Client: What is the starting design, and how does it sit on the target?

The target, an HPt domain-containing protein from Rhodobacterales: MAPVERPAMNTAQIETLCCDLGPNAAEDVVCRAMEELAQRLCIIQRQASAGPQEDMHKGLKALAAIADQIGLCTLSRVAHDVMTCIEYGDRVAEAATLARLTRTGERSLTELWDISAFSL

The starting nanobody, numbered sequentially like the target: QVQLQESGGGLVQPGGSLRLSCAASGFDVRTKIVGWFRQAPGKEREFVAASAAMVGRTNYADSVKGRFTISTDNAKNTVYLQMNSLNSGDTAVYYCAAGRLNNRRGFLGQERLYWGQGTQVTVSS

Predicted structure:
Amino acid sequence: MAPVERPAMNTAQIETLCCDLGPNAAEDVVCRAMEELAQRLCIIQRQASAGPQEDMHKGLKALAAIADQIGLCTLSRVAHDVMTCIEYGDRVAEAATLARLTRTGERSLTELWDISAFSL
Amino acid sequence: QVQLQESGGGLVQPGGSLRLSCAASGFDVRTKIVGWFRQAPGKEREFVAASAAMVGRTNYADSVKGRFTISTDNAKNTVYLQMNSLNSGDTAVYYCAAGRLNNRRGFLGQERLYWGQGTQVTVSS
């Protein structure tokens, strides 16, 4: 039995962006965020394997900010959980929570991809 | 600097197989759409296959579905095209291309892509 996956995003915040900025500007914001999230997830994964913890903490903070901007609430929360594990020096919890970050990040990008693909 | 280098082309008999490689540098292949186009002599370049690895999505031209498989090796930063059951209609120069993750239409329309130099695949009896 496969685990039930929770939605990774709050689509109401994307709708709010469309209302506030207009749909073209909102799409531009989401598209730029999607590219930056993908890059940051790849960097964090490399840093988890071999990089300094303080560089990873900075990257997680930036990733959480981008996630918040476009309503990826679960991704932002998991990024903060990793930061908390780093701050407390809990390396076992850090490794487990990083694995969750990877899965949540990929799910979030897939949801953005599927929403942004209405005309494909 | 974004660069793509194809390899693995050659001469093969009908029904045979080849695996093409596209080694990428200057970016992580997971952060872009990476795929393959081909151009036979006297014809326009046409879409073959694409992968958006970060989002777990692939797309194939109808003419190659079931015969070709695109895949990614993250450690080598390389995208592969496994080509099986080759026929003479598959003879072409195959190009690796990369485009922005958020620009699927532009990828299929060959807009704002980075291109490799191409590798020749020839299927002849």

Consultant: All structures and outcomes here are computed, not measured. The binder's CDR1 lies along a target helix, with D28 forming a salt bridge to R46, R30 against C42 and Q45, and T31 on A38 and Q39. Binder residues I33, A52, V55, R57 and L101 gather around the target's W113. In CDR3, L101 and N102 reach the target's C31, M34 and E35.

Client: Is the binder weaker or stronger with R30H?

Consultant: Weaker, by prediction. The binder's R30 rests on the target's C42 and hydrogen bonds to Q45. Histidine leaves both for A38, which the binder's T31 stops contacting. The shorter side chain probably cannot reach Q45, and a new salt bridge from binder K32 to target E35 does not compensate.

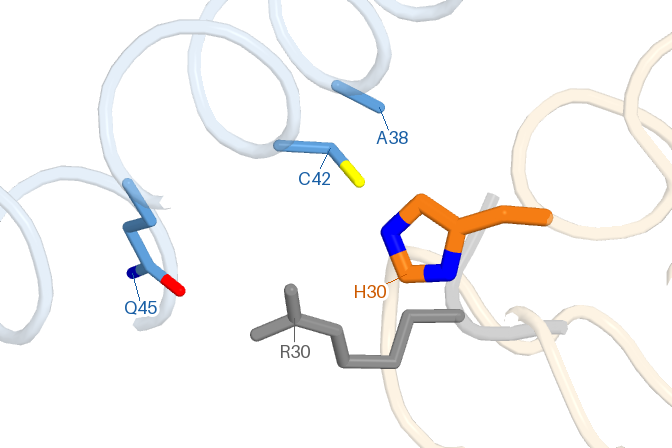
R30H near the target's A38, C42 and Q45, with the old side chain gray, the new one orange and target residues blue. Here and below, any dashes link polar atoms that lie close in one sampled model; a bond that most other predictions lack is treated as absent in the text.

Client: Would R100P hurt how this binder sticks to the target?

Consultant: No, likely no real effect. In this design the CDR3 arginine only grazes the target's E35, as does proline, so there seems little to lose.

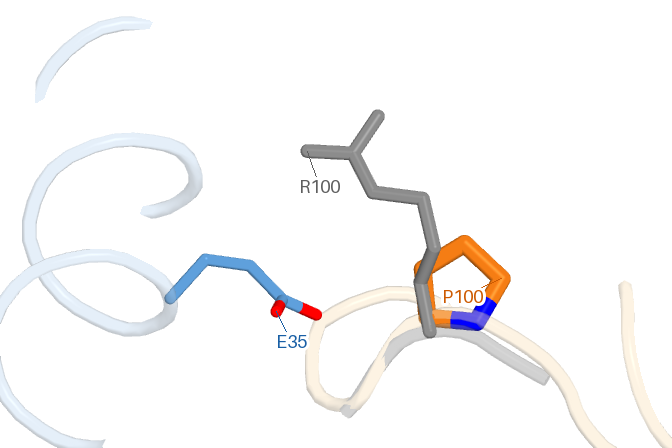
R100P beside the target's E35.

Client: For binding, is the V55S candidate an upgrade or a downgrade?

Consultant: A large predicted downgrade. In CDR2, valine nestles against the target's L109, T110 and W113. Serine keeps L109 and makes a backbone hydrogen bond to T110, but loses W113, as does the binder's L101. A small polar side chain is probably poor cover for this largely hydrophobic patch.

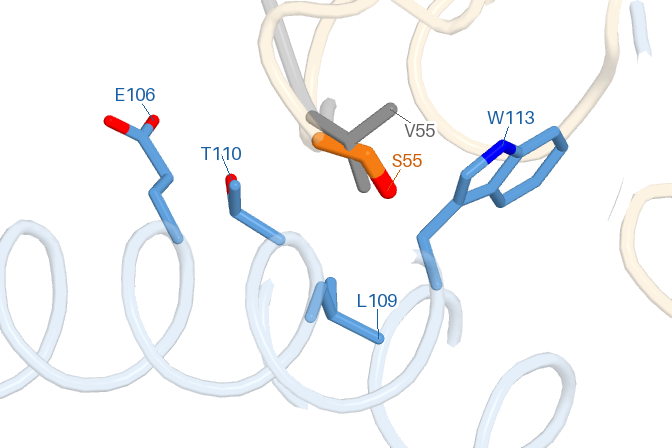
V55S with the target's E106, L109, T110 and W113.

Client: Weaker or stronger with R30S?

Consultant: Predicted weaker. Serine hardly reaches the target's C42 and loses Q45, while the binder's L101 loses its backbone hydrogen bond to target E35. As with histidine, the likely shortcoming is reach: arginine can both lie along the helix and bond at its tip.

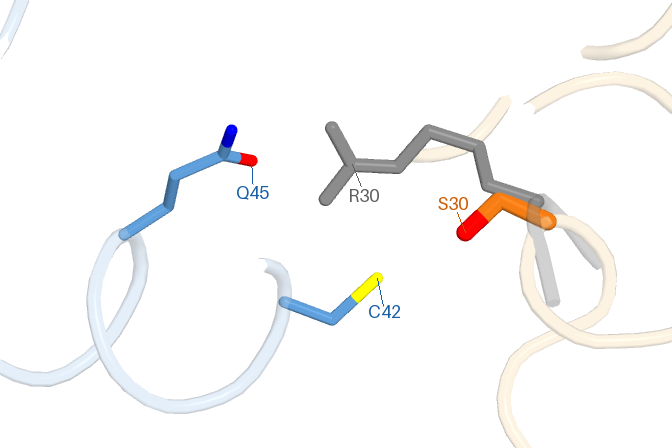
R30S with the target's C42 and Q45.

Client: Would T31R hurt binding?

Consultant: Yes, it's predicted to hurt. Arginine keeps threonine's contacts with the target's A38 and Q39, but CDR3 contacts shift: N102 gains target E35 and F118, and L101 loses its hydrogen bond to E35. A long side chain here may disturb how the binder sits.

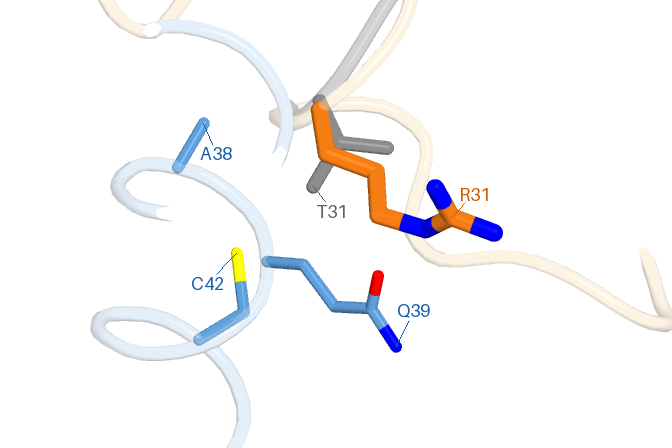
T31R against the target's A38, Q39 and C42.

Client: Is T31W an upgrade or a downgrade?

Consultant: A severe downgrade in the prediction. The candidate has no reliable docked position, so its contacts cannot be read. Plausibly, tryptophan is too bulky for the spot threonine fills against the target's A38 and Q39.

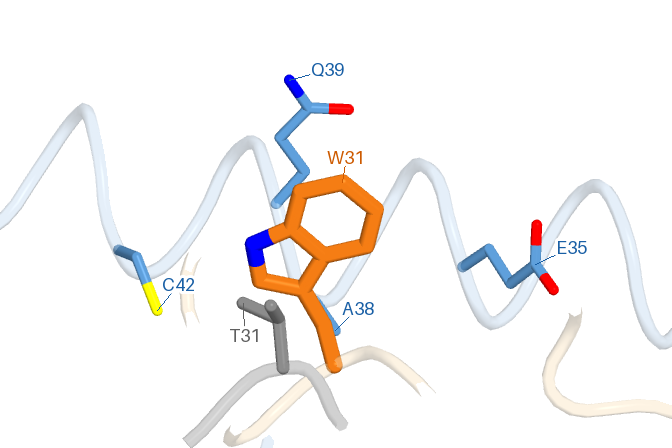
T31W with the target's E35, A38, Q39 and C42.

Client: And T31P, weaker or stronger?

Consultant: Predicted to be far weaker, again with no trustworthy placement. Proline is small, so bulk cannot be the whole story; it also restricts the backbone and lacks an amide hydrogen. Together, these substitutions suggest threonine suits both the space and the shape of CDR1.

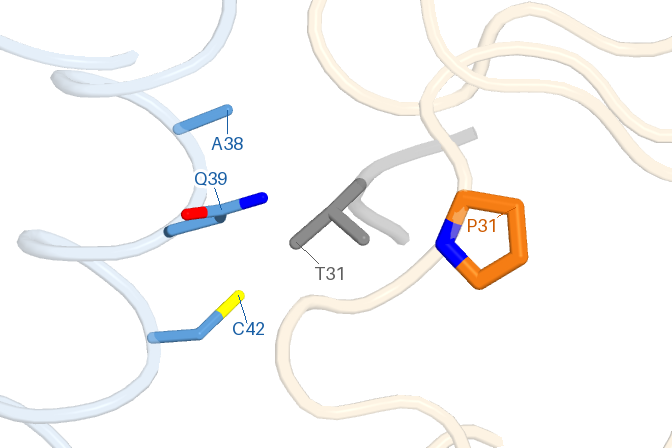
T31P laid onto the earlier design's pose, by the target's A38, Q39 and C42.

Client: Would R105Y hurt?

Consultant: No, little change is expected. This CDR3 arginine just brushes the target's S119, and tyrosine finds no lasting partner. The starting design remains the best design so far.

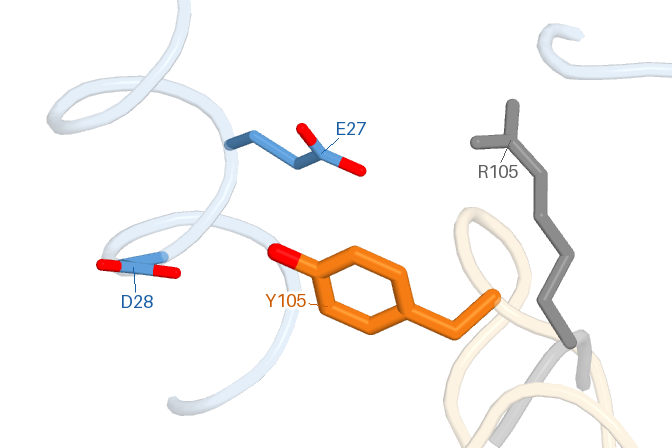
R105Y with the target's E27 and D28, the old binder laid onto the new pose.

Client: Upgrade or downgrade for L108R?

Consultant: A predicted upgrade. The CDR3 leucine has no stable target contact, while arginine lightly touches the target's last residue, L120. The binder's N102 gains target F118, and L101 loses its hydrogen bond to E35. The loop may settle differently against the target's tail, though these contacts don't clearly explain the gain. L108R carries forward into the best design so far.

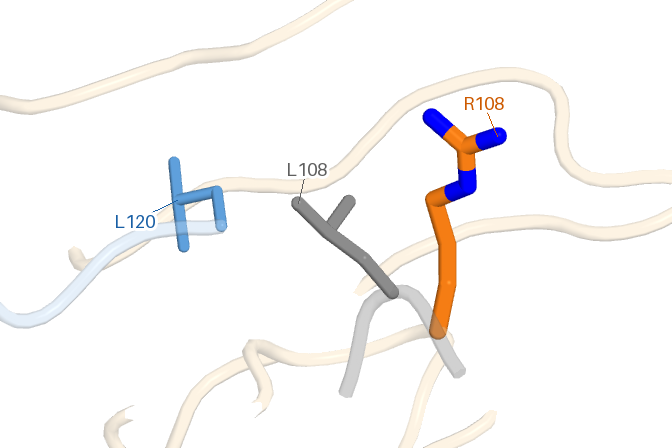
L108R near the target's L120.

Client: With S51T added, is it weaker or stronger?

Consultant: Neither, by prediction. Serine and threonine both skim the target's L120 from CDR2, so the extra methyl group appears to add nothing.

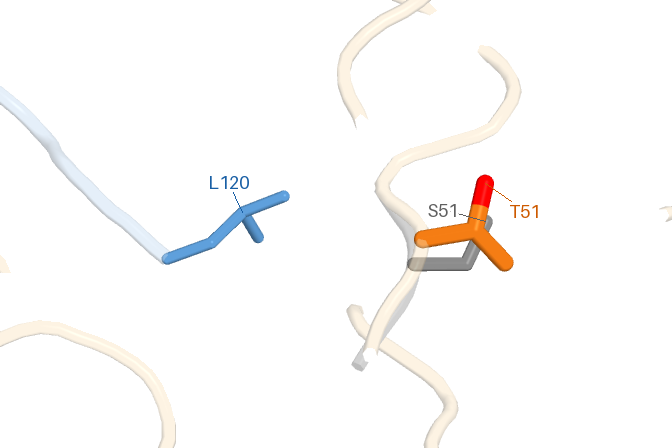
S51T near the target's L120.

Client: Would I33P hurt?

Consultant: Yes, it should weaken predicted binding. The binder's I33 now spans the target's W113 and L120, and proline keeps only L120. The binder's R100 also loses a salt bridge to target E35, present in the best design so far, and L101 replaces N102 and R104 on target F118. Isoleucine's longer hydrophobic side chain probably helps hold this region together.

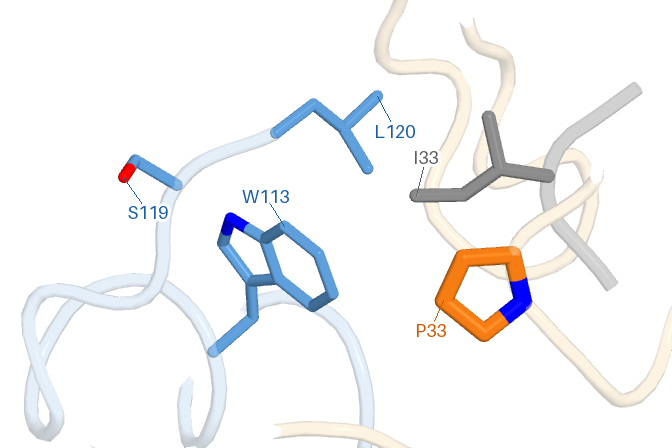
I33P with the target's W113, S119 and L120.

Client: Is R100Y an upgrade or a downgrade?

Consultant: A downgrade, as modelled. Tyrosine lies against the target's E35 but cannot form arginine's salt bridge. The binder's L101 regains its hydrogen bond to E35 yet loses W113, and R104 loses target F118. Proline was tolerated here before L108R, when arginine was scarcely engaged, so the cost may reflect the lost charge pair, tyrosine's bulk, or both.

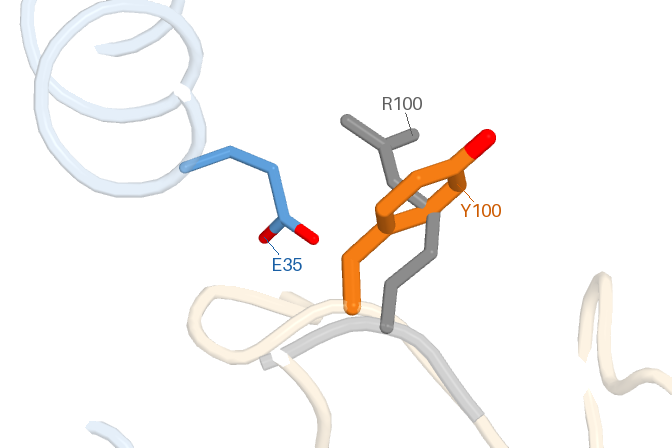
R100Y beside the target's E35.

Client: Weaker or stronger with G106N?

Consultant: Neither, the prediction says. This CDR3 glycine only grazes the target's S119 and L120, and asparagine makes no consistent contact. The binder's N102 loses target F118 at no apparent cost.

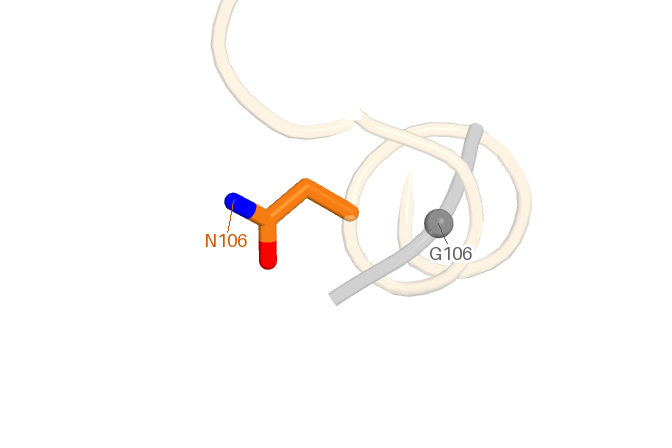
G106N with the old binder laid onto the new pose and no target residue close enough to draw.

Client: Would L101F hurt?

Consultant: No, likely no real effect. Leucine and phenylalanine both press against the target's M34 and W113, suggesting either hydrophobic shape serves.

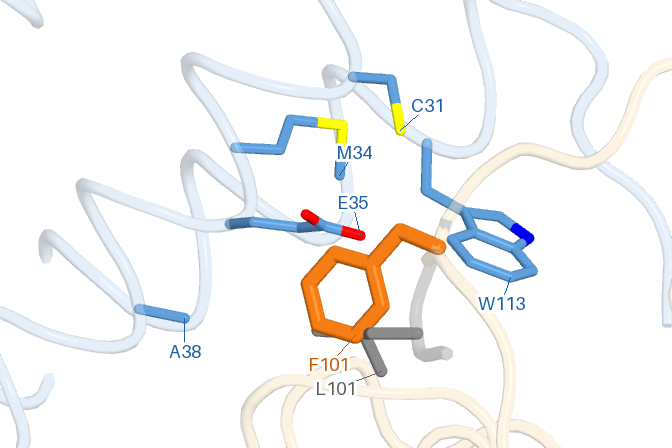
L101F among the target's C31, M34, E35, A38 and W113.

Client: Is N102G an upgrade or a downgrade?

Consultant: An expected upgrade. The binder's asparagine sits against the target's C31, E35 and F118, whereas glycine makes only light contact with C31, M34 and F118. Even the salt bridge from binder R100 to target E35 goes, so it is not essential. Contacts don't explain this gain; glycine may relieve crowding or let CDR3 turn more easily. N102G joins L108R in the best design so far.

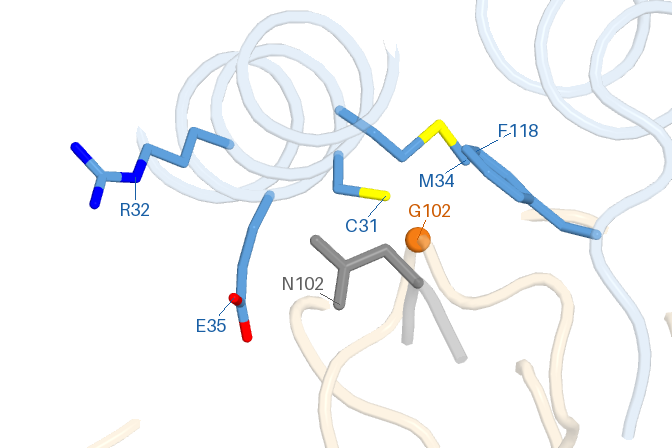
N102G with the target's C31, R32, M34, E35 and F118.

Client: Is the binder weaker or stronger with E111D?

Consultant: Predicted to be about the same. Neither acidic side chain holds a contact with the target from this CDR3 position, and the charge is unchanged.

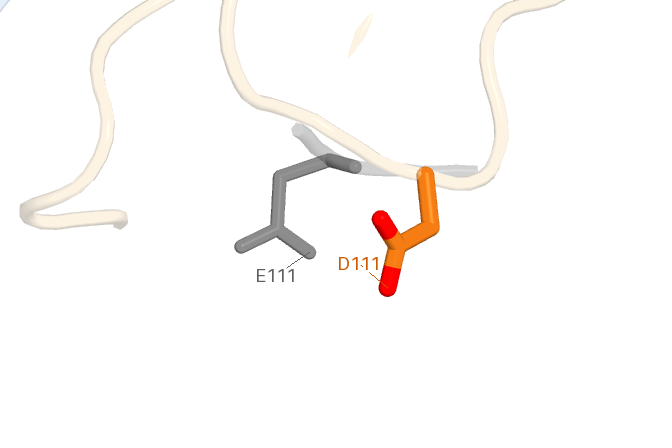
E111D, with no target residue close enough to draw.

Client: Would N103G hurt?

Consultant: No, it's predicted to help, actually. Both asparagine and glycine hydrogen bond to the target's S119 backbone to backbone, which needs no side chain. With glycine, the binder's R100 gains a salt bridge to target E27 and contact with C31, and binder A52 meets target L120. A second glycine may let CDR3 fit more closely. This substitution is kept.

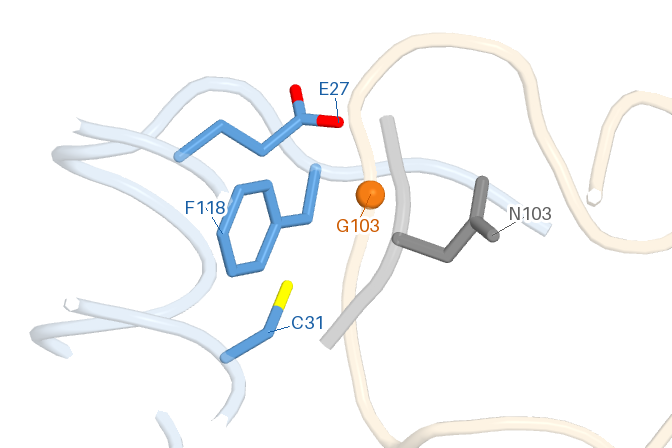
N103G with the target's E27, C31 and F118.

Client: Which design comes out best overall?

Consultant: The one carrying L108R, N102G and N103G, all in CDR3. It is predicted to bind far better than the start, with a confidently modelled interface.

Its sequence: QVQLQESGGGLVQPGGSLRLSCAASGFDVRTKIVGWFRQAPGKEREFVAASAAMVGRTNYADSVKGRFTISTDNAKNTVYLQMNSLNSGDTAVYYCAAGRLGGRRGFRGQERLYWGQGTQVTVSS

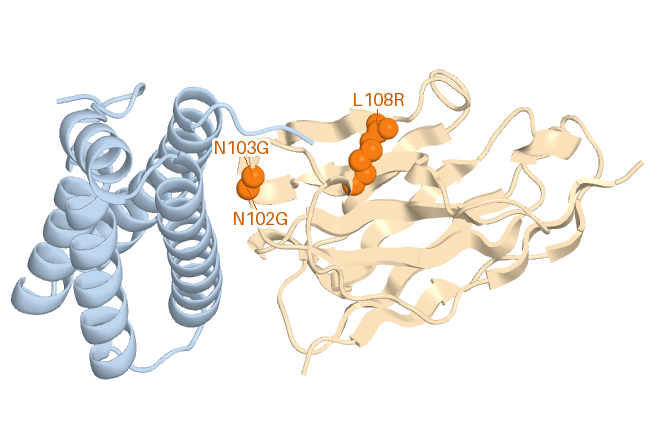
The final complex, with the target pale blue, the binder pale orange and side chains that differ from the start as orange spheres.

Client: So what does this target want from a binder?

Consultant: The predictions favor hydrophobic cover for the target's M34, L109, W113 and L120: isoleucine at binder position 33, valine at 55, and leucine or phenylalanine at 101. Along the target's helix from A38 to Q45, they favor a long arginine at binder position 30 and a compact threonine at 31.

In CDR3 they favor arginine at 108 and glycines at 102 and 103, with the backbone bonding to the target's S119. In the final model, the binder's R100 and R104 pair with target E27, and R100 also with target D28. Other salt bridges join binder D28, K32 and R57 to target R46, E35 and D114 respectively, though no substitution tests those.

The substitutions tried at binder positions 51, 105, 106 and 111 make little predicted difference. The predictions argue against shortening R30, putting bulk or proline at 31, proline at 33, serine at 55, or tyrosine at 100.